Scientist: The target is a HotDog ACOT-type domain-containing protein from Lactobacillaceae: MAFYQEKTGEFYVEANQLNHLNILHGGELFKHCDAAIGLLASRYAGSRVLTVAVKAFNFRKIALVGELICFNVTLLSTSKKTMTFYAEITARTFEGDSRVIGEAVFVFVAVNHDLETIKIKPFKPTDDGQIDYIHKIQNHFHLN

The starting minibinder is: SSKEKKELKKELRKLFQKVIDFFFDGGELKLEFEFRNYDPRVLQLLFKFIDALAENAKNKEEAKKVMEKIIDDFFKKQ

The predicted pose of the binder on its target:
Amino acid sequence: MAFYQEKTGEFYVEANQLNHLNILHGGELFKHCDAAIGLLASRYAGSRVLTVAVKAFNFRKIALVGELICFNVTLLSTSKKTMTFYAEITARTFEGDSRVIGEAVFVFVAVNHDLETIKIKPFKPTDDGQIDYIHKIQNHFHLN
Amino acid sequence: SSKEKKELKKELRKLFQKVIDFFFDGGELKLEFEFRNYDPRVLQLLFKFIDALAENAKNKEEAKKVMEKIIDDFFKKQ
């Protein structure tokens, strides 16, 4: 079973979030994605966190007013001070149909009250299904 | 340092141009960037730029003016 994976940061697309082409602003999606990943990162680290890199943010398809945007966030790896996360981004109609509209890879650090980086516990997945899932993503984005 | 500010300014212009091209040409928005020295103000600056484009820019020429204003204001406060 995935143990640092979470569906989080859900929001409904509102009319004021659309650009002049009636498409969800990529900036709204990016801001929500950063916040959604940050929730899981802060829980993993047990501290405040900061985004230090975006390795990928691919927003490929549009979302319409009234659709629910969901982030399925997975911890991929850690270094001494960093955490690397993947987010699969889906849009769901109110009839229940879901589709992938994008994906992201973000890097976070844990920080103390003075915004100094602190060490984080190593992430060591042991489940074969989880390891395979993580490796496929890492290979796809050239993260190794 | 003055070299570090020039390099960051150049990197910000490249990043913001990708956002401009996405807003007006469509297609896929692909972003890749790294923040040196863990400066959260750079990410906040990107958020500010995205919001300003959505509210203020009718075309790429106006978008570039918004970009330059935001970048200039950020570096004036340094």

Colleague: Every structure and binding outcome we discuss is computed rather than measured.

Scientist: Which way does predicted affinity move with E34Q+Y38M?

Colleague: Downward. In the starting template, Glu34 forms a salt bridge with target Lys55, and Tyr38 rests against target Val52, Val109 and Thr117. The mutant has no reliable pose; losing either the charge or the ring could be responsible.

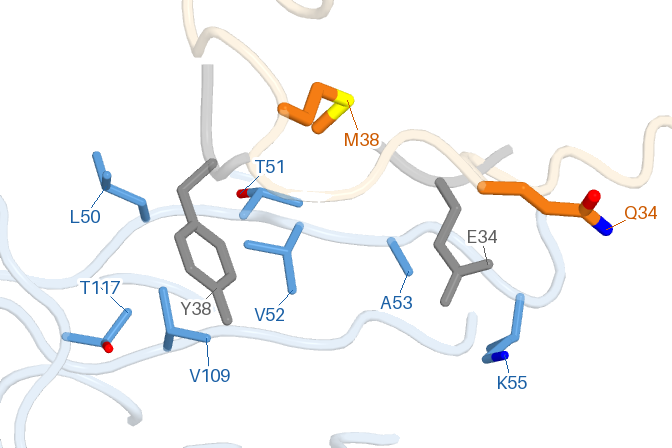
E34Q+Y38M near target Val52, Lys55, Val109 and Thr117, with old side chains gray, new ones orange and target residues blue. These views use one predicted model apiece and draw its polar contacts as dashes; the text counts only contacts that most of the models share.

Scientist: Judge F22Y: does predicted binding drop?

Colleague: No, it holds steady. Phe22, in the binder's first helix, touches target Phe59. Tyrosine also reaches target Ile23 and Gly26, without evident benefit, so the template stays.

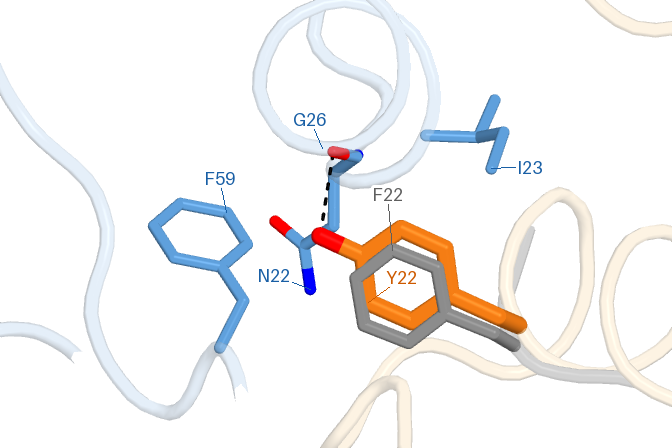
F22Y beside target Ile23, Gly26 and Phe59.

Scientist: Will F22I+F23D+F33N let the binder engage more strongly?

Colleague: No, less strongly, and its predicted placement is uncertain. Phe22 had met target Phe59, while Phe33, on the binder's strand, covered target Phe30 and Val54. Removing three rings probably sacrifices hydrophobic packing.

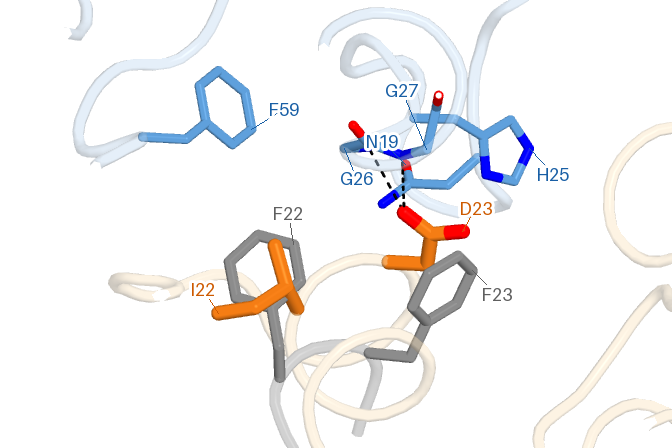
F22I+F23D near target His25, Gly26, Gly27 and Phe59.

Scientist: If we make L31H+F35L+F47M, do we lose affinity?

Colleague: Yes, predicted affinity falls. Binder Leu31 had contacted target Phe30 and Phe57; binder Phe35, target Thr51 and Val52; and binder Phe47, target Phe30, Lys31 and Asp34. No convincing pose emerges, but more polar or smaller replacements may fit these surfaces poorly.

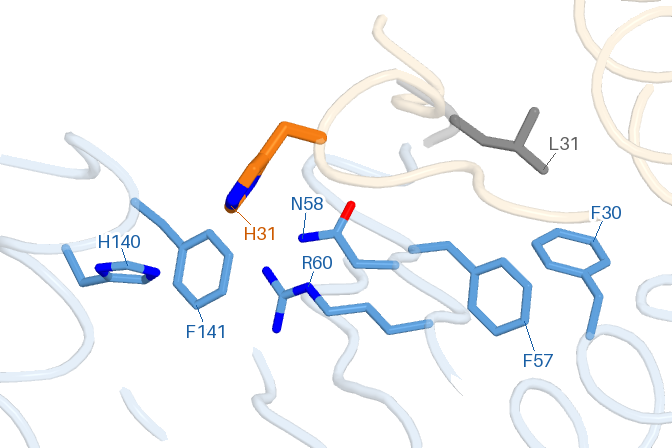
L31H overlaid on the earlier pose, near target Phe30 and Phe57.

Scientist: Where does E34V+F47W take the expected affinity?

Colleague: Downward, with no dependable placement. Valine cannot keep the salt bridge to target Lys55, and tryptophan may crowd the target helix around Phe30 and Lys31. Either could matter.

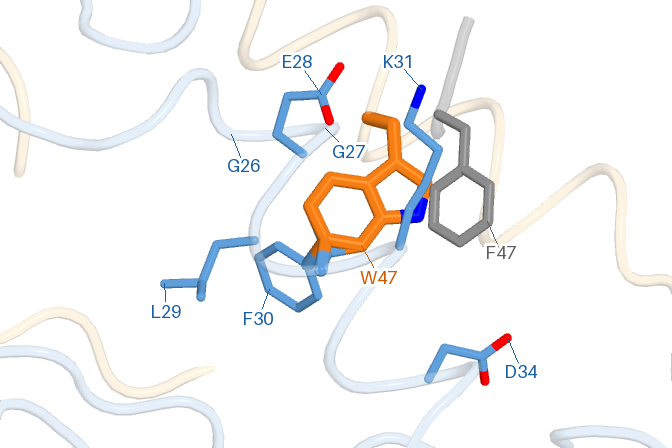
F47W beside target Phe30, Lys31 and Asp34.

Scientist: Consider A54K: does modelled binding drop?

Colleague: No, it climbs. Ala54, in the binder's second helix, made no lasting contact. Lysine reaches the target, pairing with Glu28, lying against His25 and hydrogen-bonding to the Asn16 backbone. That apparently outweighs losing the strand's backbone bonds to target Phe57 and Phe59. This becomes the template.

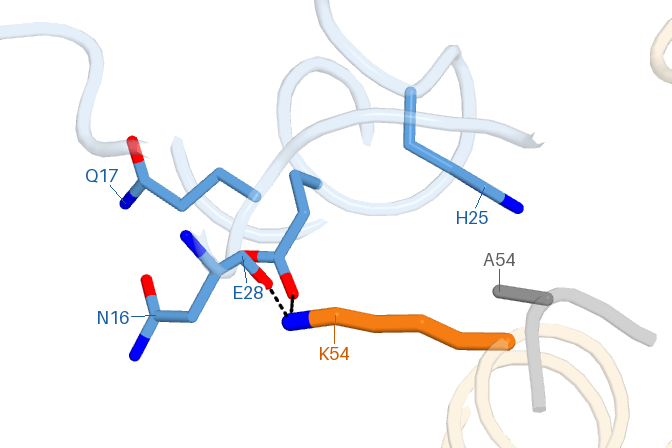
A54K with target Asn16, His25 and Glu28.

Scientist: Will E28K+F33Y strengthen the interaction?

Colleague: No, it is predicted to be far weaker, with no settled pose. The binder's loop residue Glu28 touched target Asn58, and its Phe33 lay along target Val52, Ala53 and Val54. Reversing the charge or burying a hydroxyl could be costly.

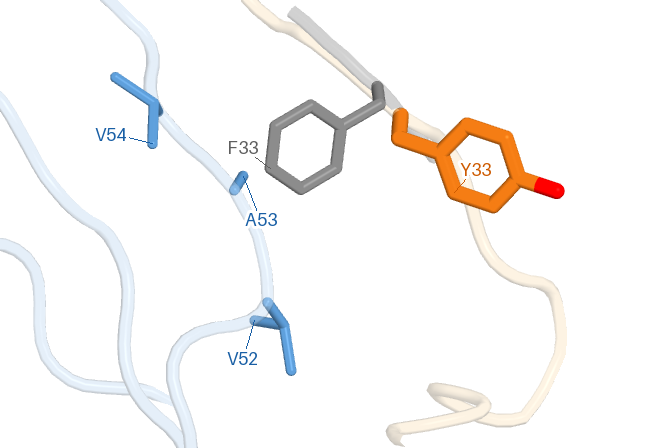
F33Y beside target Val52, Ala53 and Val54.

Scientist: Do we lose affinity with E28V+L31M+Y38L?

Colleague: Yes, computed affinity falls. The original side chains met target Asn58, Phe30 and the Val109 patch, respectively. Leucine may cover that patch less well than tyrosine, though the mutant cannot be placed reliably.

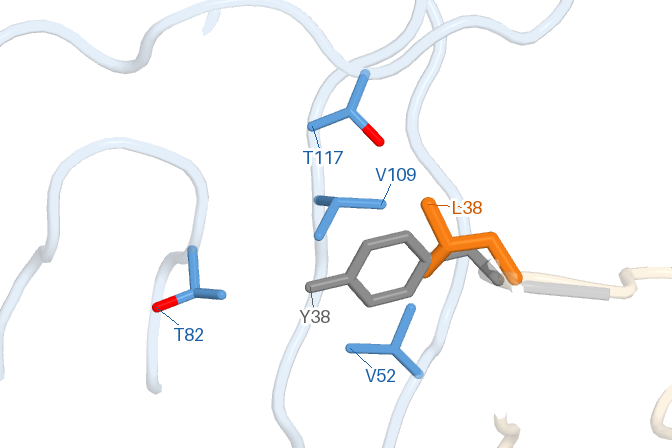
Y38L near target Val52, Val109 and Thr117.

Scientist: Which direction does predicted affinity take with E28L+L31A+F33L?

Colleague: Sharply downward. Binder Leu31 leaned on target Phe30, and binder Phe33 on the target strand. Shrinking both could leave gaps, although the new contacts are uncertain and E28L may contribute.

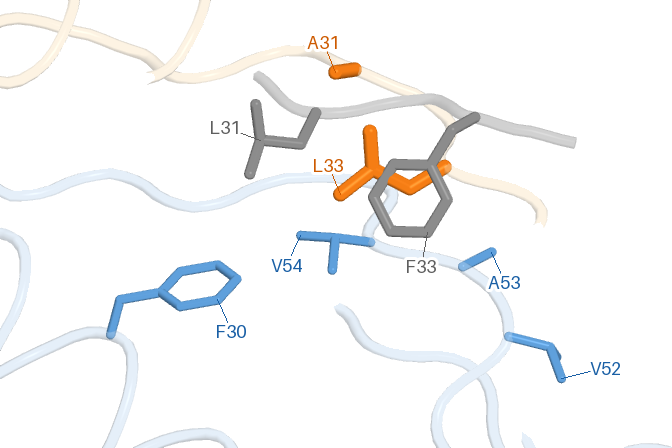
L31A+F33L near target Phe30, Val52 and Val54.

Scientist: Judge Q44K: does binding drop?

Colleague: Yes, it drops in the prediction. Neither glutamine nor lysine at this second-helix position touches the target consistently, so contacts don't explain it.

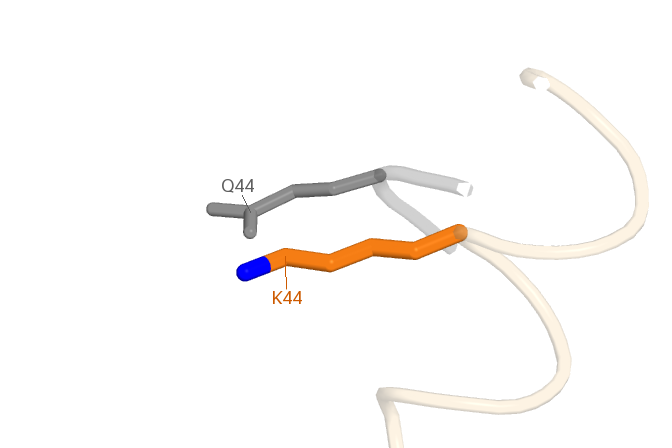
Q44K, with no target residue close enough to draw.

Scientist: Will Q17K+F23E+F75L make the binder hold more tightly?

Colleague: Yes, much more tightly, as modelled. Binder Phe23 sat against target His25, Gly26 and Gly27. Glutamate hydrogen-bonds to target Asn19, His25 and both glycine backbones. Those glycines begin a helix, where exposed amide groups typically welcome a carboxylate. The backbone bonds to target Phe57 and Phe59 return, while the bond to target Asn16 goes. Binder positions 17 and 75 make no stable contact, so F23E is the likeliest cause, though it isn't isolated. All three enter the template.

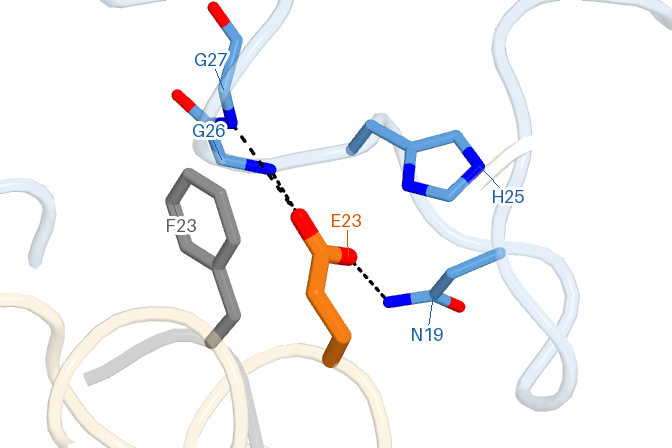
F23E with target Asn19, His25, Gly26 and Gly27.

Scientist: If we make F22K, do we lose affinity?

Colleague: Yes, predicted affinity plunges, leaving no trustworthy pose. Binder Phe22 nestled against target Ile23, Gly26 and Phe59. That nonpolar patch probably suits a ring much better than a flexible, charged chain.

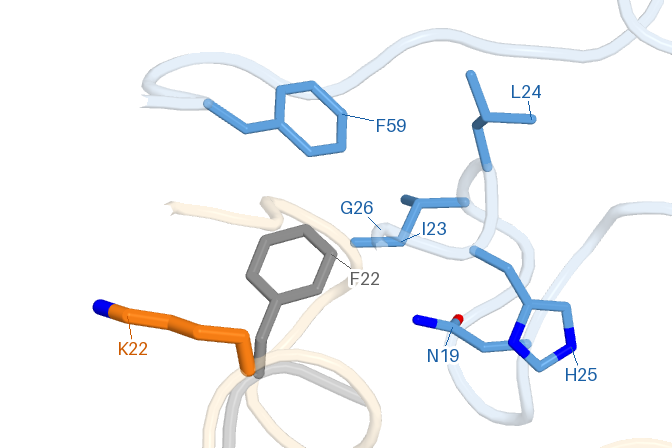
F22K overlaid on the earlier pose, near target Ile23, Gly26 and Phe59.

Scientist: Which way does computed affinity go with E23Q+E32L+F33I?

Colleague: Steeply down, and the placement is unresolved. The binder loses Glu23's charge at the target helix tip, Glu32's charge beside target Lys55, and Phe33's ring against target Phe30 and Val54. Their effects can't be separated.

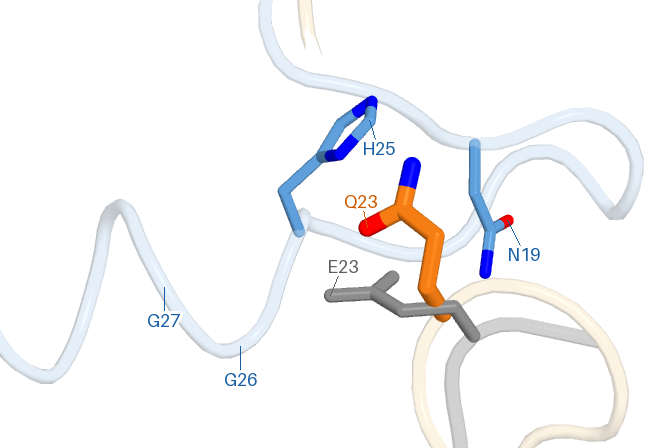
E23Q near target Asn19, His25, Gly26 and Gly27.

Scientist: Assess F22Y+K30N: does predicted binding drop?

Colleague: No, it climbs. Tyr22 keeps a ring against target Gly26 and Phe59. On the binder's strand, Asn30 hydrogen-bonds to target Asn58, which lysine merely rested against. F22Y alone was neutral earlier, pointing toward K30N, although the background differs. Both are carried forward.

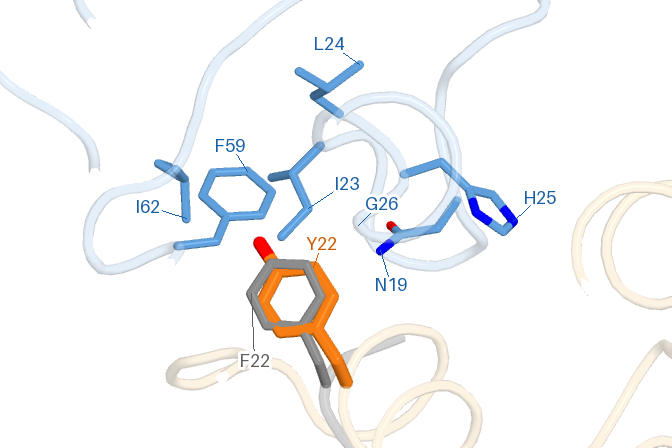
F22Y near target Ile23, Gly26 and Phe59.

Scientist: Will V19F+F47Y let it engage more strongly?

Colleague: Yes, more strongly, by prediction. Val19, in the first helix, had no regular target partner; phenylalanine reaches target Gly26, Gly27 and Phe30. Tyr47 retains phenylalanine's contact with target Lys31 and adds hydrogen bonds to that residue's backbone and to target Asp34. Binder Leu31 and Phe33 lose touch with target Phe30, but the gains seem to compensate. Both mutations join the template.

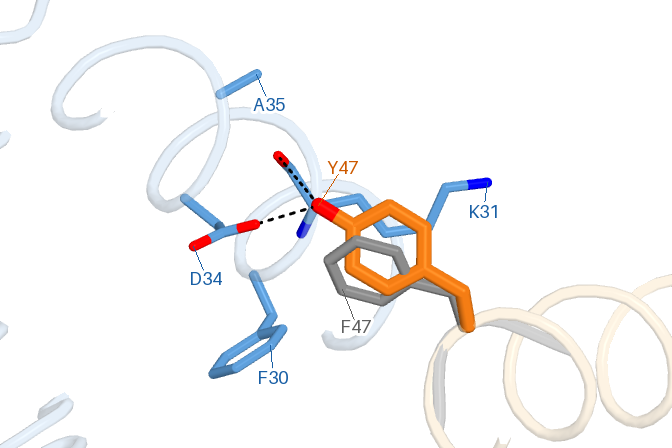
F47Y with target Phe30, Lys31 and Asp34.

Scientist: Does L43Q cost us affinity?

Colleague: Yes, expected affinity falls a long way. Leu43, in the second helix, lay against target Phe30. Glutamine instead hydrogen-bonds to target Asp34 and Thr51. Those bonds presumably fail to repay the lost hydrophobic contact and the cost of stripping water from an amide.

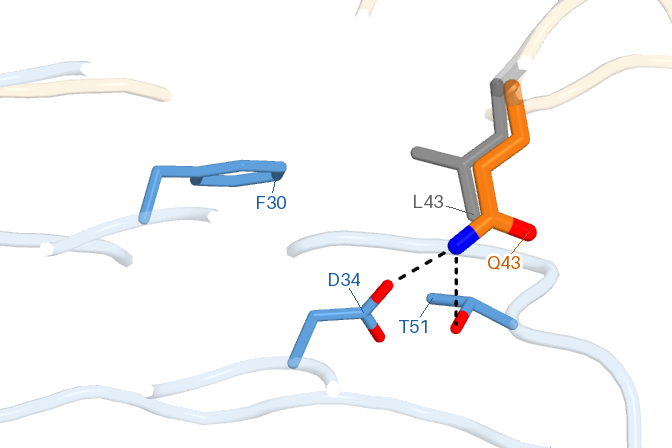
L43Q with target Phe30, Asp34 and Thr51.

Scientist: Where does modelled affinity move with Y22F+F33L+K54L?

Colleague: Far downward, and the binder shifts. Leu54 meets target Phe59, whereas lysine paired with target Glu28. Binder positions 19 and 22 lose their packing, though Leu33 keeps the backbone bond to target Val54. Phenylalanine served at 22 before, making the other two mutations likelier culprits.

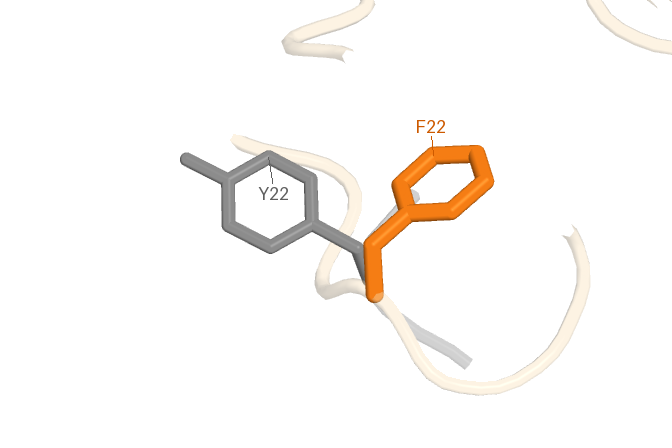
Y22F with the old binder overlaid on the new pose and no target residue near enough to draw.

Scientist: Judge E28Y+F33W+E34V: does predicted binding drop?

Colleague: Yes, it drops heavily. Tyr28 still meets target Arg60 and Val34 settles against target Ala53, but Trp33 only grazes target Val54, losing the backbone bond. Binder Glu23 also loses bonds to target Asn19 and Gly26. The larger ring may disturb the fit. The template is unchanged.

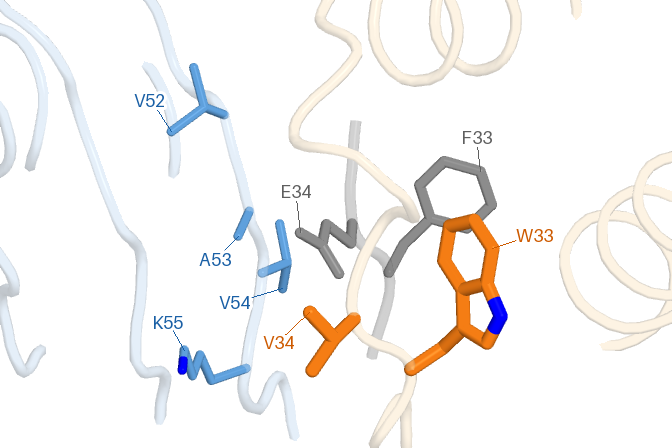
F33W+E34V along target Val52, Ala53, Val54 and Lys55.

Scientist: Which design comes out best overall?

Colleague: The one carrying Q17K+V19F+F22Y+F23E+K30N+F47Y+A54K+F75L. It has a confidently modelled interface and is predicted to bind far better than the start: SSKEKKELKKELRKLFKKFIDYEFDGGELNLEFEFRNYDPRVLQLLYKFIDALKENAKNKEEAKKVMEKIIDDFLKKQ

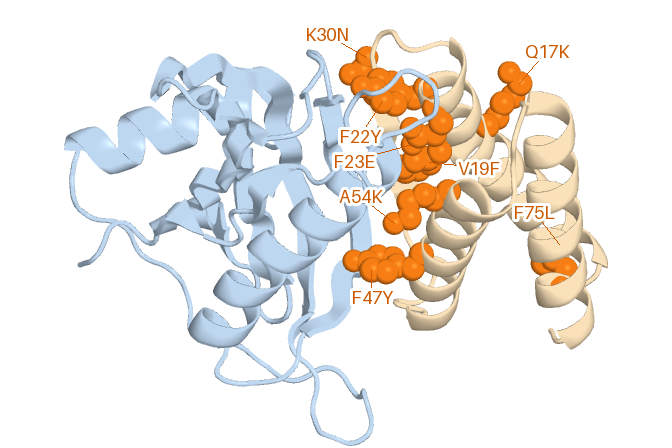
The final complex, with the target pale blue, the binder pale orange and side chains changed from the start as orange spheres.

Scientist: So what does this target want from a binder?

Colleague: The predictions favor a strand whose Leu29, Leu31, Phe33 and adjoining Phe35 pair backbones with target Phe59, Phe57, Val54 and Val52, with binder Asn30 bonding to target Asn58. They favor nonpolar packing alongside: rings at binder positions 19 and 22, leucine at 43 against target Phe30, and probably tyrosine at 38. The preferred polar partners are binder Glu23 at the target helix tip, binder Tyr47 for target Asp34, and binder Lys54 for target Glu28.

They argue against lysine at binder positions 22 or 44 and glutamine at 43. Keeping Phe33 also looks prudent: every mutant replacing it fares worse, although each carries other mutations too.